Designing a minibinder against a Halorubrum DDE-type integrase

How can a small helical protein grip a surface that mixes greasy and charged groups? The site on this DDE-type integrase/transposase/recombinase from Halorubrum is mostly helix, with some adjoining loop, and its aromatic rings lie among acidic, basic and other polar side chains. A binder has to cover the nonpolar parts without stranding polar groups away from water.

Target sequence: MAEIVRFRMESAYLNTRLHGQKFWLYGAVDPQTNEILHVSLYPTVNKQTTRWFLTELHWRYQLDNVEFLVDDADYLGLVLAEDGYRFQIIRHGNRNAIERVFWGIERRTSSFANSFSNVALETAQNWLEAFAVYHNSRQT

Starting binder, 64 residues: DVERLKRRLRMLREAIEILAHMLIYSDLSKGSREGTMAFFRAAVADYRRVRRELRREERRERRQ

This is the structural model for those sequences.
């Protein structure tokens, strides 16, 4: 029997005290390696943005043996159920990797003063990509 | 492990190149530029440290 691979997936407002506009961050993290698998920034959240994020994951990874670990945000669980993914809703447990990603973004955004509210979304996404690659270099 | 260190250097170089491109070509506010520059400097410092580790490991493997 092939082993189930687990991805921690979460969305959160990118809401720092320096941002004037709200954006949503989706992230997927491998909880065993602490590697950031993918992060994306969207102006809103709903079932469609969740499907777009999952499509971006499909471009990068095989998801056949993946079980998603998600919080109880309804758009995450609903899309995963509707689209036939394996998933668990986790209220507690090993969320440290995704929380480190979000905390690291918040900390750097604070020293990056007004970056996301004052730059194009594409520029903010490029910054997040640099952050993910840098974070992962420290995990391998 | 030499291959692990080489992989880390490739990843650090990729992050550095993204940040450098933003510093050169993106329209950044003063605060955004300062934060991006600090990140760039931290990534370069890490790159240099890992490169030194790699050279040390390459010498060790040659002696074995």
């Amino acid at each position: 029997m092939a082993e189930i691979v687990r991805f921690r997936m979460e969305s959160a407002y990118l809401n720092t005290r320096l941002h004037g506009q709200k954006f949503w961050l989706y992230g997927a993290v491998d909880p065993q390696t602490n590697e950031i698998l993918h992060v994306s920034l969207y102006p809103t959240v709903n079932k469609q943005t969740t499907r777009w994020f999952l499509t971006e994951l499909h471009w990068r990874y095989q998801l056949d043996n993946v079980e998603f670990l998600v919080d109880d945000a309804d758009y995450l669980g609903l899309v995963l159920a509707e689209d036939g993914y394996r998933f668990q809703i986790i209220r507690h447990g090993n969320r440290n990797a995704i929380e480190r990603v979000f905390w690291g973004i918040e900390r750097r955004t604070s020293s990056f003063a007004n970056s996301f509210s004052n730059v194009a979304l594409e520029t903010a996404q490029n910054w997040l990509e640099a952050f993910a690659v840098y974070h992962n270099s420290r995990q391998t | 492990d030499v291959e692990r260190l080489k992989r880390r250097l490739r990843m650090l170089r990729e992050a550095i190149e993204i940040l450098a491109h933003m510093l050169i070509y993106s329209d950044l506010s003063k605060g955004s530029r300062e934060g991006t520059m600090a990140f760039f400097r931290a990534a370069v410092a890490d790159y240099r440290r890992v490169r030194r580790e790699l050279r040390r490991e390459e010498r060790r493997e040659r002696r074995q």

All structures and all shifts in binding described here are predictions, not measurements. Each mutant is made from the best design so far and compared with it, and every change is to the binder.

1. Problem: Describe the change in predicted affinity resulting from Glu14→Arg + Ala42→Glu. Glu14, in helix 1, rests on target Val133 near the like-charged Glu129, while Ala42, in helix 2, has no steady contact. Solution: Predicted affinity rises, and both changes are kept. Arg14 still rests on Val133 and forms a salt bridge with Glu129. Glu42 pairs with target Arg108 and hydrogen-bonds to target Tyr134, though binder Phe39 loses touch with target Ala130. Better charge matching probably explains the gain, but neither change can be credited alone.

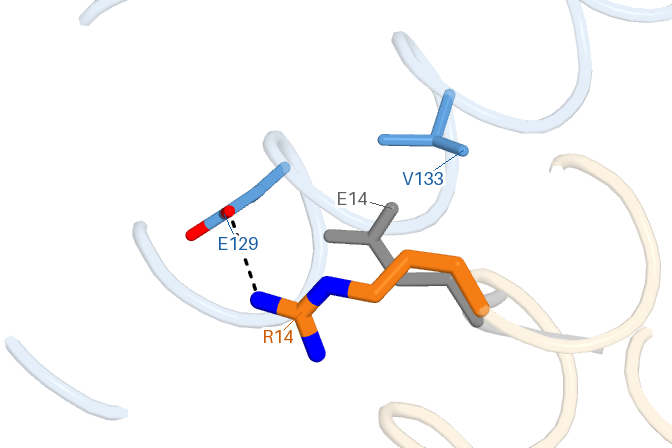
Glu14→Arg beside target Glu129 and Val133, with the old side chain in gray, the new one in orange and target residues in blue. Only one of the repeated predictions is pictured each time, with dashes for its possible hydrogen bonds; the text goes by what most predictions agree on, which may be fewer bonds.

2. Problem: What happens to binding in the Gly35→Ala mutant? Gly35, in helix 2, only grazes target Ser111 and Phe112. Solution: It likely goes down, so Gly35 stays. Alanine merely brushes target Arg108 and Ser111, and binder Phe39 regains target Ala130. The added methyl finds no real packing, but the contacts do not explain the loss.

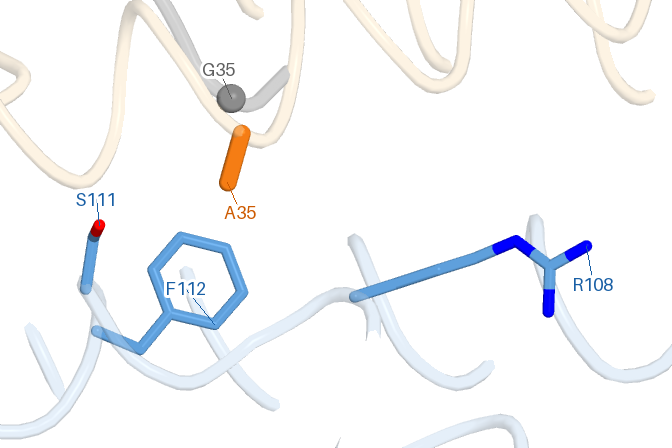
Gly35→Ala with target Arg108, Ser111 and Phe112.

3. Problem: Determine whether binding rises after Phe39→His. This helix 2 ring lies against target Arg108, Trp127, Phe131 and Tyr134. Solution: No, predicted binding falls sharply, and the change is dropped. The mutant cannot be placed on the target with confidence. A polar imidazole is probably a poor match for this largely aromatic patch.

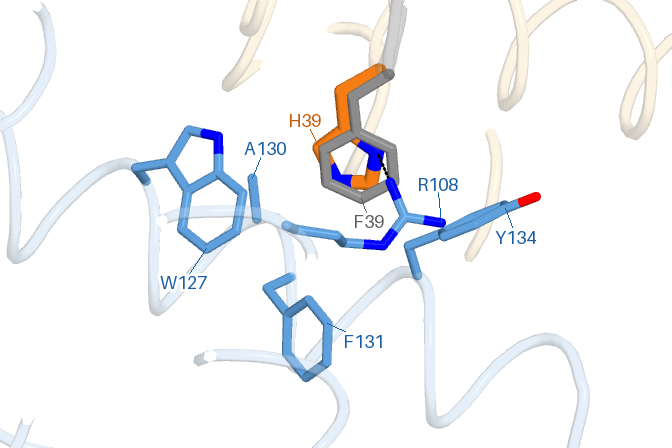
Phe39→His with target Arg108, Trp127, Ala130, Phe131 and Tyr134.

4. Problem: Describe the effect of Arg8→Asn on predicted affinity. Arg8, in helix 1, hydrogen-bonds to the backbone of target Ser137. Solution: Predicted affinity holds steady, and Arg8 stays. Asparagine makes the same kind of bond and also leans on Ser137. Elsewhere, binder Arg7 pairs with target Glu35, and binder Met11 and Ala15 reach target Val133 and Ala130, respectively. Arginine's length and charge seem dispensable here.

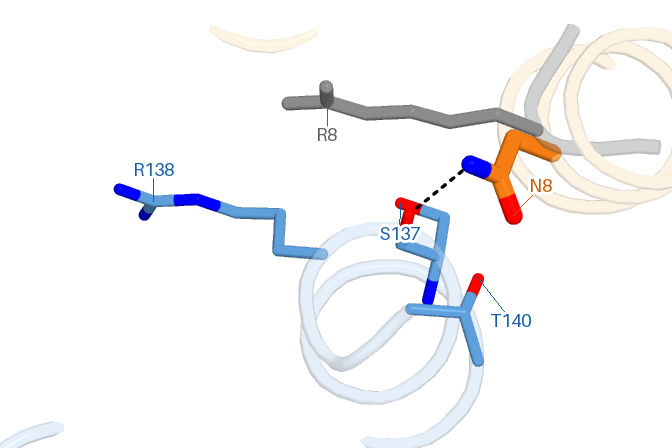
Arg8→Asn with target Ser137, Arg138 and Thr140.

5. Problem: What happens to binding in the Ala43→Val mutant? Ala43, in helix 2, sits against target Tyr134. Solution: It likely goes up, and Val43 is carried forward. Valine meets the same ring, although binder Ala15 loses its contact with Tyr134 and binder Asp46 its hydrogen bond to it. The larger nonpolar side chain presumably covers the ring well enough to outweigh those losses.

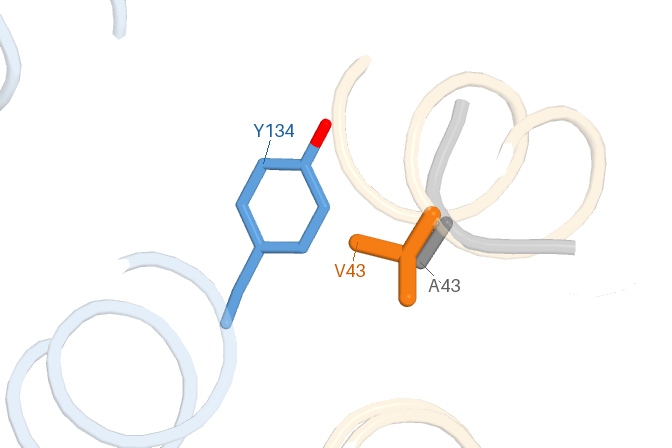
Ala43→Val with target Tyr134.

6. Problem: Determine whether binding rises after Arg8→Ala. Arg8 donates a hydrogen bond to the main chain of target Ser137. Solution: No, it stays about flat in the prediction, and the change is not kept. Alanine loses the bond and hardly reaches Ser137. That bond appears to be worth little, perhaps because water can replace it.

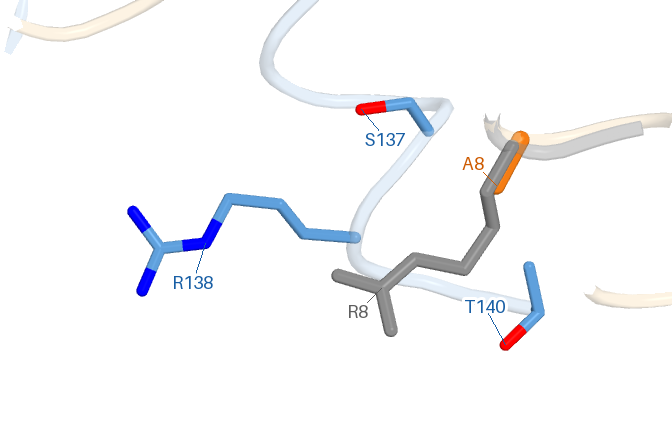
Arg8→Ala with target Ser137, Arg138 and Thr140.

7. Problem: Describe the change in predicted affinity resulting from Glu42→Trp + Asp46→Val. Both helix 2 residues touch target Tyr134, and Glu42 also hydrogen-bonds to it and pairs with target Arg108. Solution: Predicted affinity falls steeply, and neither change is kept. Both new residues touch Tyr134, and Trp42 still hydrogen-bonds to it, but the salt bridge is gone. Binder Phe39 also leaves Arg108, while binder Ser32 settles on target Ser115. Removing acids from beside the target's arginines is a plausible cause, though the two effects cannot be separated.

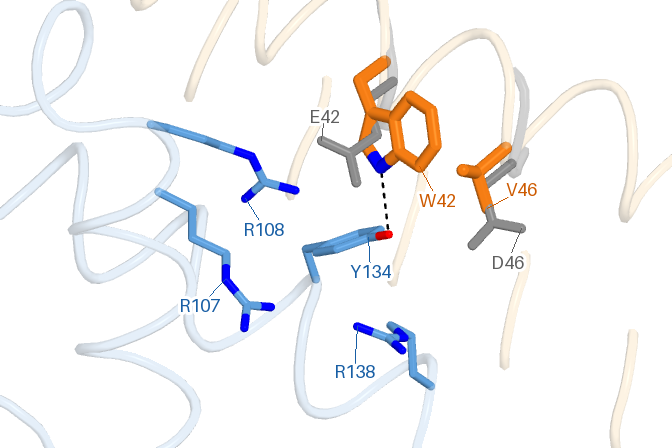
Glu42→Trp + Asp46→Val with target Arg107, Arg108, Tyr134 and Arg138.

8. Problem: What happens to binding in the Arg7→Leu mutant? Arg7, in helix 1, just brushes target Thr140. Solution: It likely stays put, and Arg7 remains. Leu7 and binder Arg8 now both rest on Thr140, and binder Ser32 on target Ser115. Thr140 ends the target chain and may be too mobile to reward extra packing.

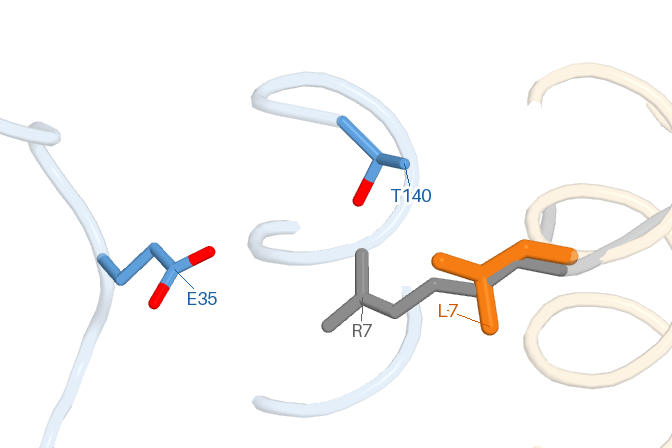
Arg7→Leu with target Glu35 and Thr140.

9. Problem: Determine whether binding rises after Arg4→Val. Arg4, early in helix 1, lies against target Thr140. Solution: No, predicted binding is about level, so Arg4 stays. The shorter valine scarcely reaches Thr140. Losing this contact seems to matter as little as adding one from position 7.

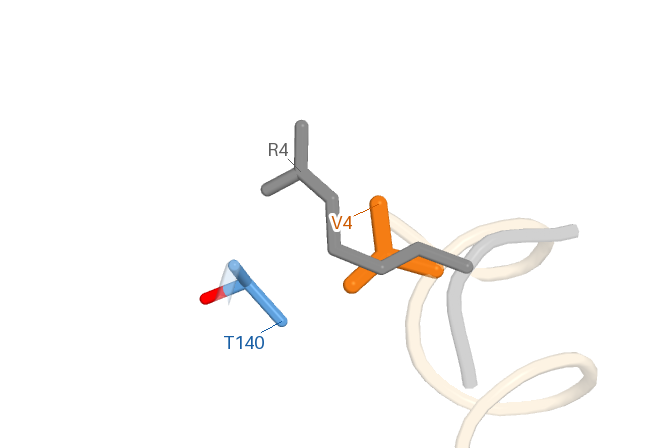
Arg4→Val with target Thr140.

10. Problem: Describe the effect of Met11→Glu on predicted affinity. Met11, in helix 1, lies across target Asn136 and Ser137. Solution: Predicted affinity drops a long way, and Met11 is retained. Glutamate keeps Ser137 but loses Asn136 and finds no salt bridge. Although these target residues are polar, they seem to suit a nonpolar cover better than a group that must shed water for no return.

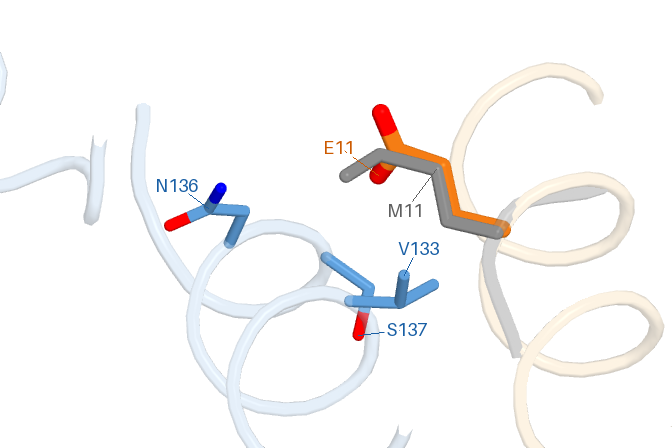
Met11→Glu with target Val133, Asn136 and Ser137.

11. Problem: What happens to binding in the Met22→Leu mutant? Met22, in helix 1, touches target Thr123, Asn126 and Trp127. Solution: It likely stays much the same, and the change is set aside. Leucine gives up Thr123 but holds Asn126 and Trp127, and binder Thr36 also comes against Trp127. Either hydrophobic side chain seems adequate here.

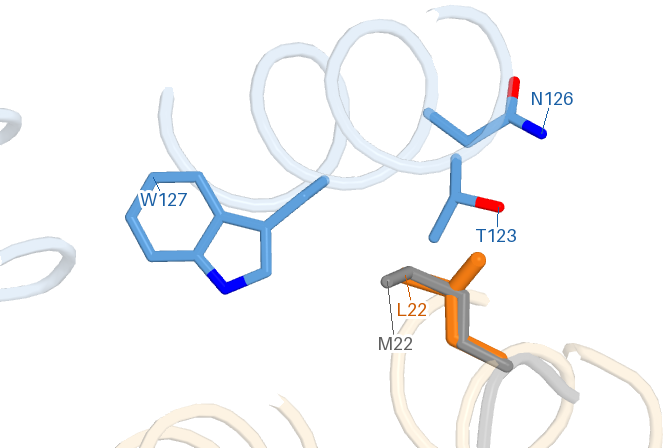
Met22→Leu with target Thr123, Asn126 and Trp127.

12. Problem: Determine whether binding rises after Leu12→Met + Glu42→Met. Leu12, in helix 1, touches target Tyr134 and Ser137, while Glu42 has its salt bridge to target Arg108 and hydrogen bond to Tyr134. Solution: No, predicted binding falls, and both changes are discarded. Met12 keeps only Tyr134, and Met42 touches Arg108 and Tyr134 without polar bonds. Binder Ala15 and Ile18 gain target Ala130 and Asn126, respectively, and binder Asp46 recovers its hydrogen bond to Tyr134. These gains apparently cannot offset the lost charge pair, though Met12 may share the blame.

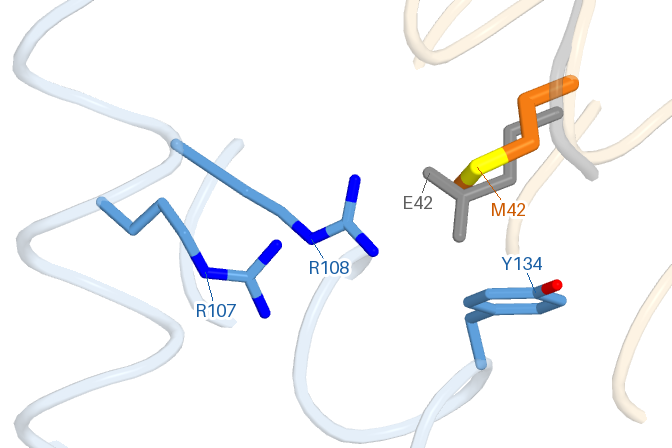
Glu42→Met with target Arg107, Arg108 and Tyr134.

13. Problem: Describe the change in predicted affinity resulting from Met11→Asp + Glu42→Gln. Met11 covers target Asn136 and Ser137, and Glu42 links target Arg108 and Tyr134. Solution: Predicted affinity falls sharply, and the pair is rejected. No reliable bound structure emerges. Aspartate may repeat the trouble with glutamate at position 11, and neutral glutamine cannot form a salt bridge, so either or both could be responsible.

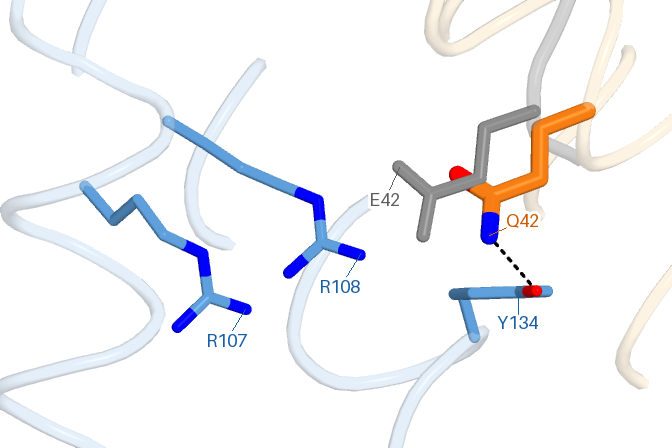
Glu42→Gln with target Arg107, Arg108 and Tyr134.

14. Problem: What happens to binding in the Phe39→Leu mutant? Phe39 nestles among target Arg108, Trp127, Phe131 and Tyr134. Solution: It likely stays put, and Phe39 is retained. Leucine loses Arg108 but keeps the aromatic partners. The backbone of binder Gly35 gains a hydrogen bond to Trp127, while binder Ser32 leaves target Phe112. Set beside histidine, this suggests that being hydrophobic matters more here than having a ring.

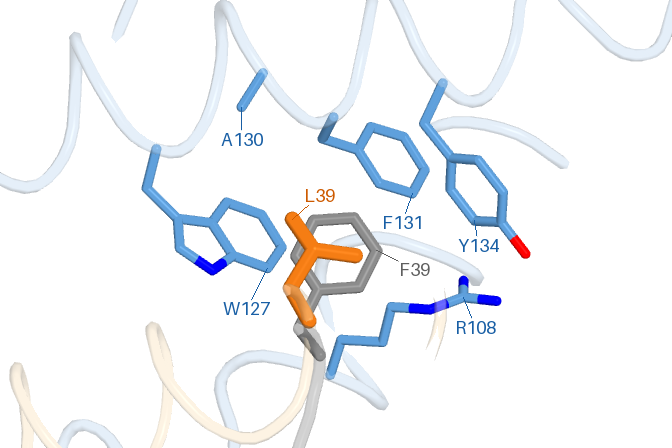
Phe39→Leu with target Arg108, Trp127, Ala130, Phe131 and Tyr134.

15. Problem: Determine whether binding rises after Arg14→Lys + Leu19→Lys. In helix 1, Arg14 pairs with target Glu129 and rests on target Val133, while Leu19 touches target Ala130. Solution: No, it is predicted to fall heavily, and neither change is kept. The model finds no convincing placement. Lys14 preserves the positive charge, so a new charge against nonpolar Ala130 is the likelier cause, but Lys19 is not tested alone.

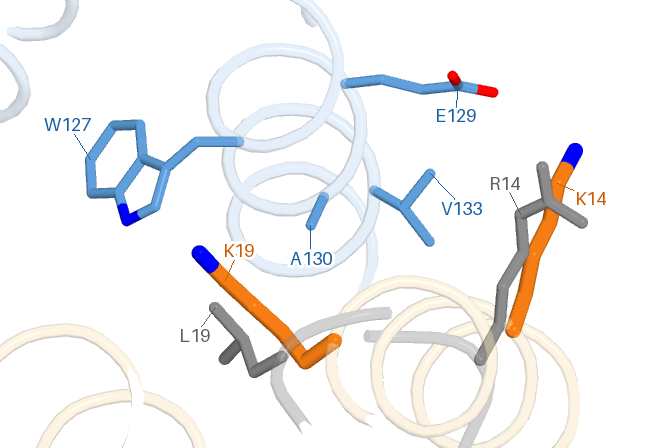
Arg14→Lys + Leu19→Lys with target Trp127, Glu129, Ala130 and Val133.

16. Problem: Describe the effect of Met11→Asn on predicted affinity. Met11 spans target Asn136 and Ser137. Solution: Predicted affinity falls a great deal, so Met11 stays. Asparagine touches target Val133 and Ser137 but loses Asn136. Since a neutral amide fares badly too, charge cannot be the whole story, and the position probably needs methionine's nonpolar reach.

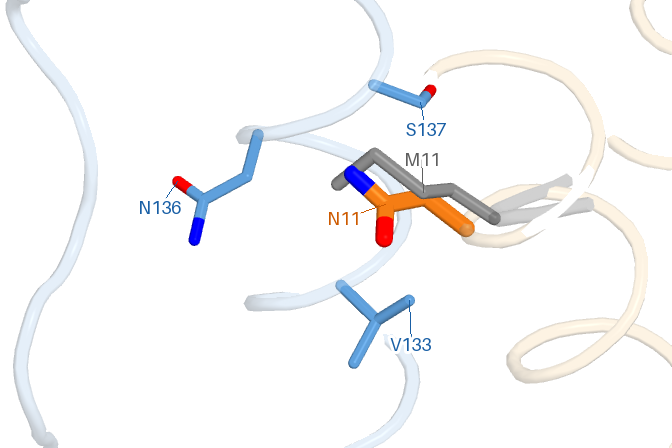
Met11→Asn with target Val133, Asn136 and Ser137.

17. Problem: What happens to binding in the Glu42→Phe mutant? Glu42 pairs with target Arg108 and both touches and hydrogen-bonds to target Tyr134. Solution: It likely goes far down, and Glu42 stays. Phenylalanine lies against both residues but makes neither polar bond. This single change suggests that packing cannot replace the carboxylate, in keeping with the losses in the mutants carrying tryptophan, methionine or glutamine here.

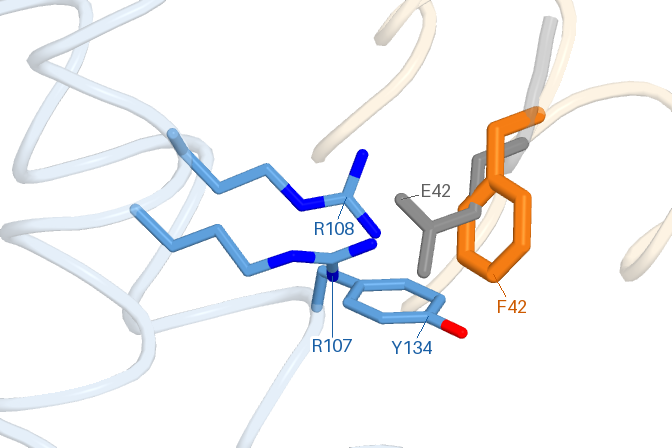
Glu42→Phe with target Arg107, Arg108 and Tyr134.

18. Problem: Determine whether binding rises after Gly35→Met. Gly35 makes only a glancing contact with target Ser111. Solution: Yes, predicted binding rises, and Met35 is kept. It reaches target Thr109, Phe112, Ser115, Phe116 and Trp127. Nearby, binder Glu34 meets Phe112, binder Thr36 meets Trp127, and binder Ser32 trades Phe112 for a hydrogen bond to the Ser115 backbone. The long, flexible side chain probably fills a largely aromatic pocket that alanine is too short to enter.

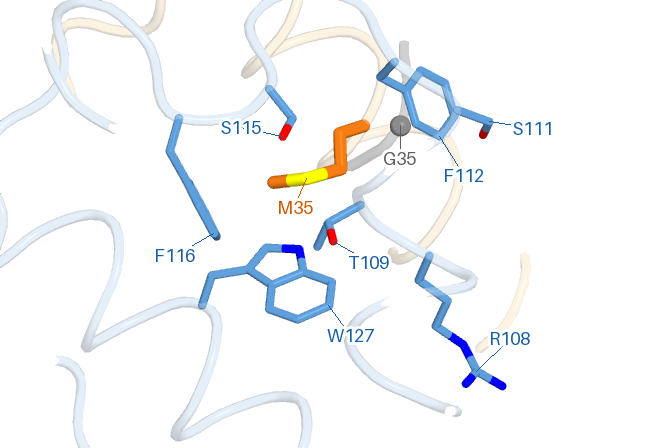
Gly35→Met with target Arg108, Thr109, Ser111, Phe112, Ser115, Phe116 and Trp127.

The best design overall carries Glu14→Arg + Gly35→Met + Ala42→Glu + Ala43→Val. It is predicted to bind far better than the starting design, with a confidently modelled interface.

Final binder: DVERLKRRLRMLRRAIEILAHMLIYSDLSKGSREMTMAFFREVVADYRRVRRELRREERRERRQ

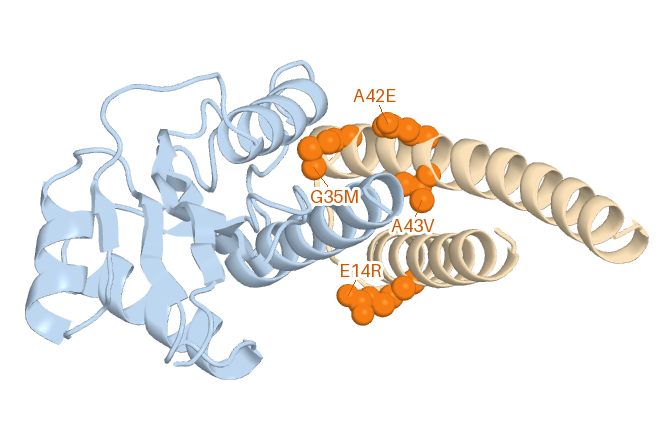
The whole final complex, with the target in pale blue, the binder in pale orange and side chains that differ from the start as orange spheres.

What does this target want from a binder? The predictions favor hydrophobic packing flanked by matched charges. On binder helix 2, that means a long methionine at 35 reaching target Phe112, Phe116 and Trp127, phenylalanine or leucine at 39 in the aromatic patch, and valine at 43 on target Tyr134. On helix 1, they favor methionine at 11, methionine or leucine at 22 and, less certainly, leucine at 19. For charge, they favor glutamate at 42 facing target Arg108 and Tyr134, and arginine at 14 facing target Glu129, although that arginine's own contribution is not isolated.

Binder positions 4, 7 and 8 appear tolerant. The predictions argue against short polar or acidic residues at 11, alanine at 35, histidine at 39, giving up the acid at 42 and, probably, a charge at 19.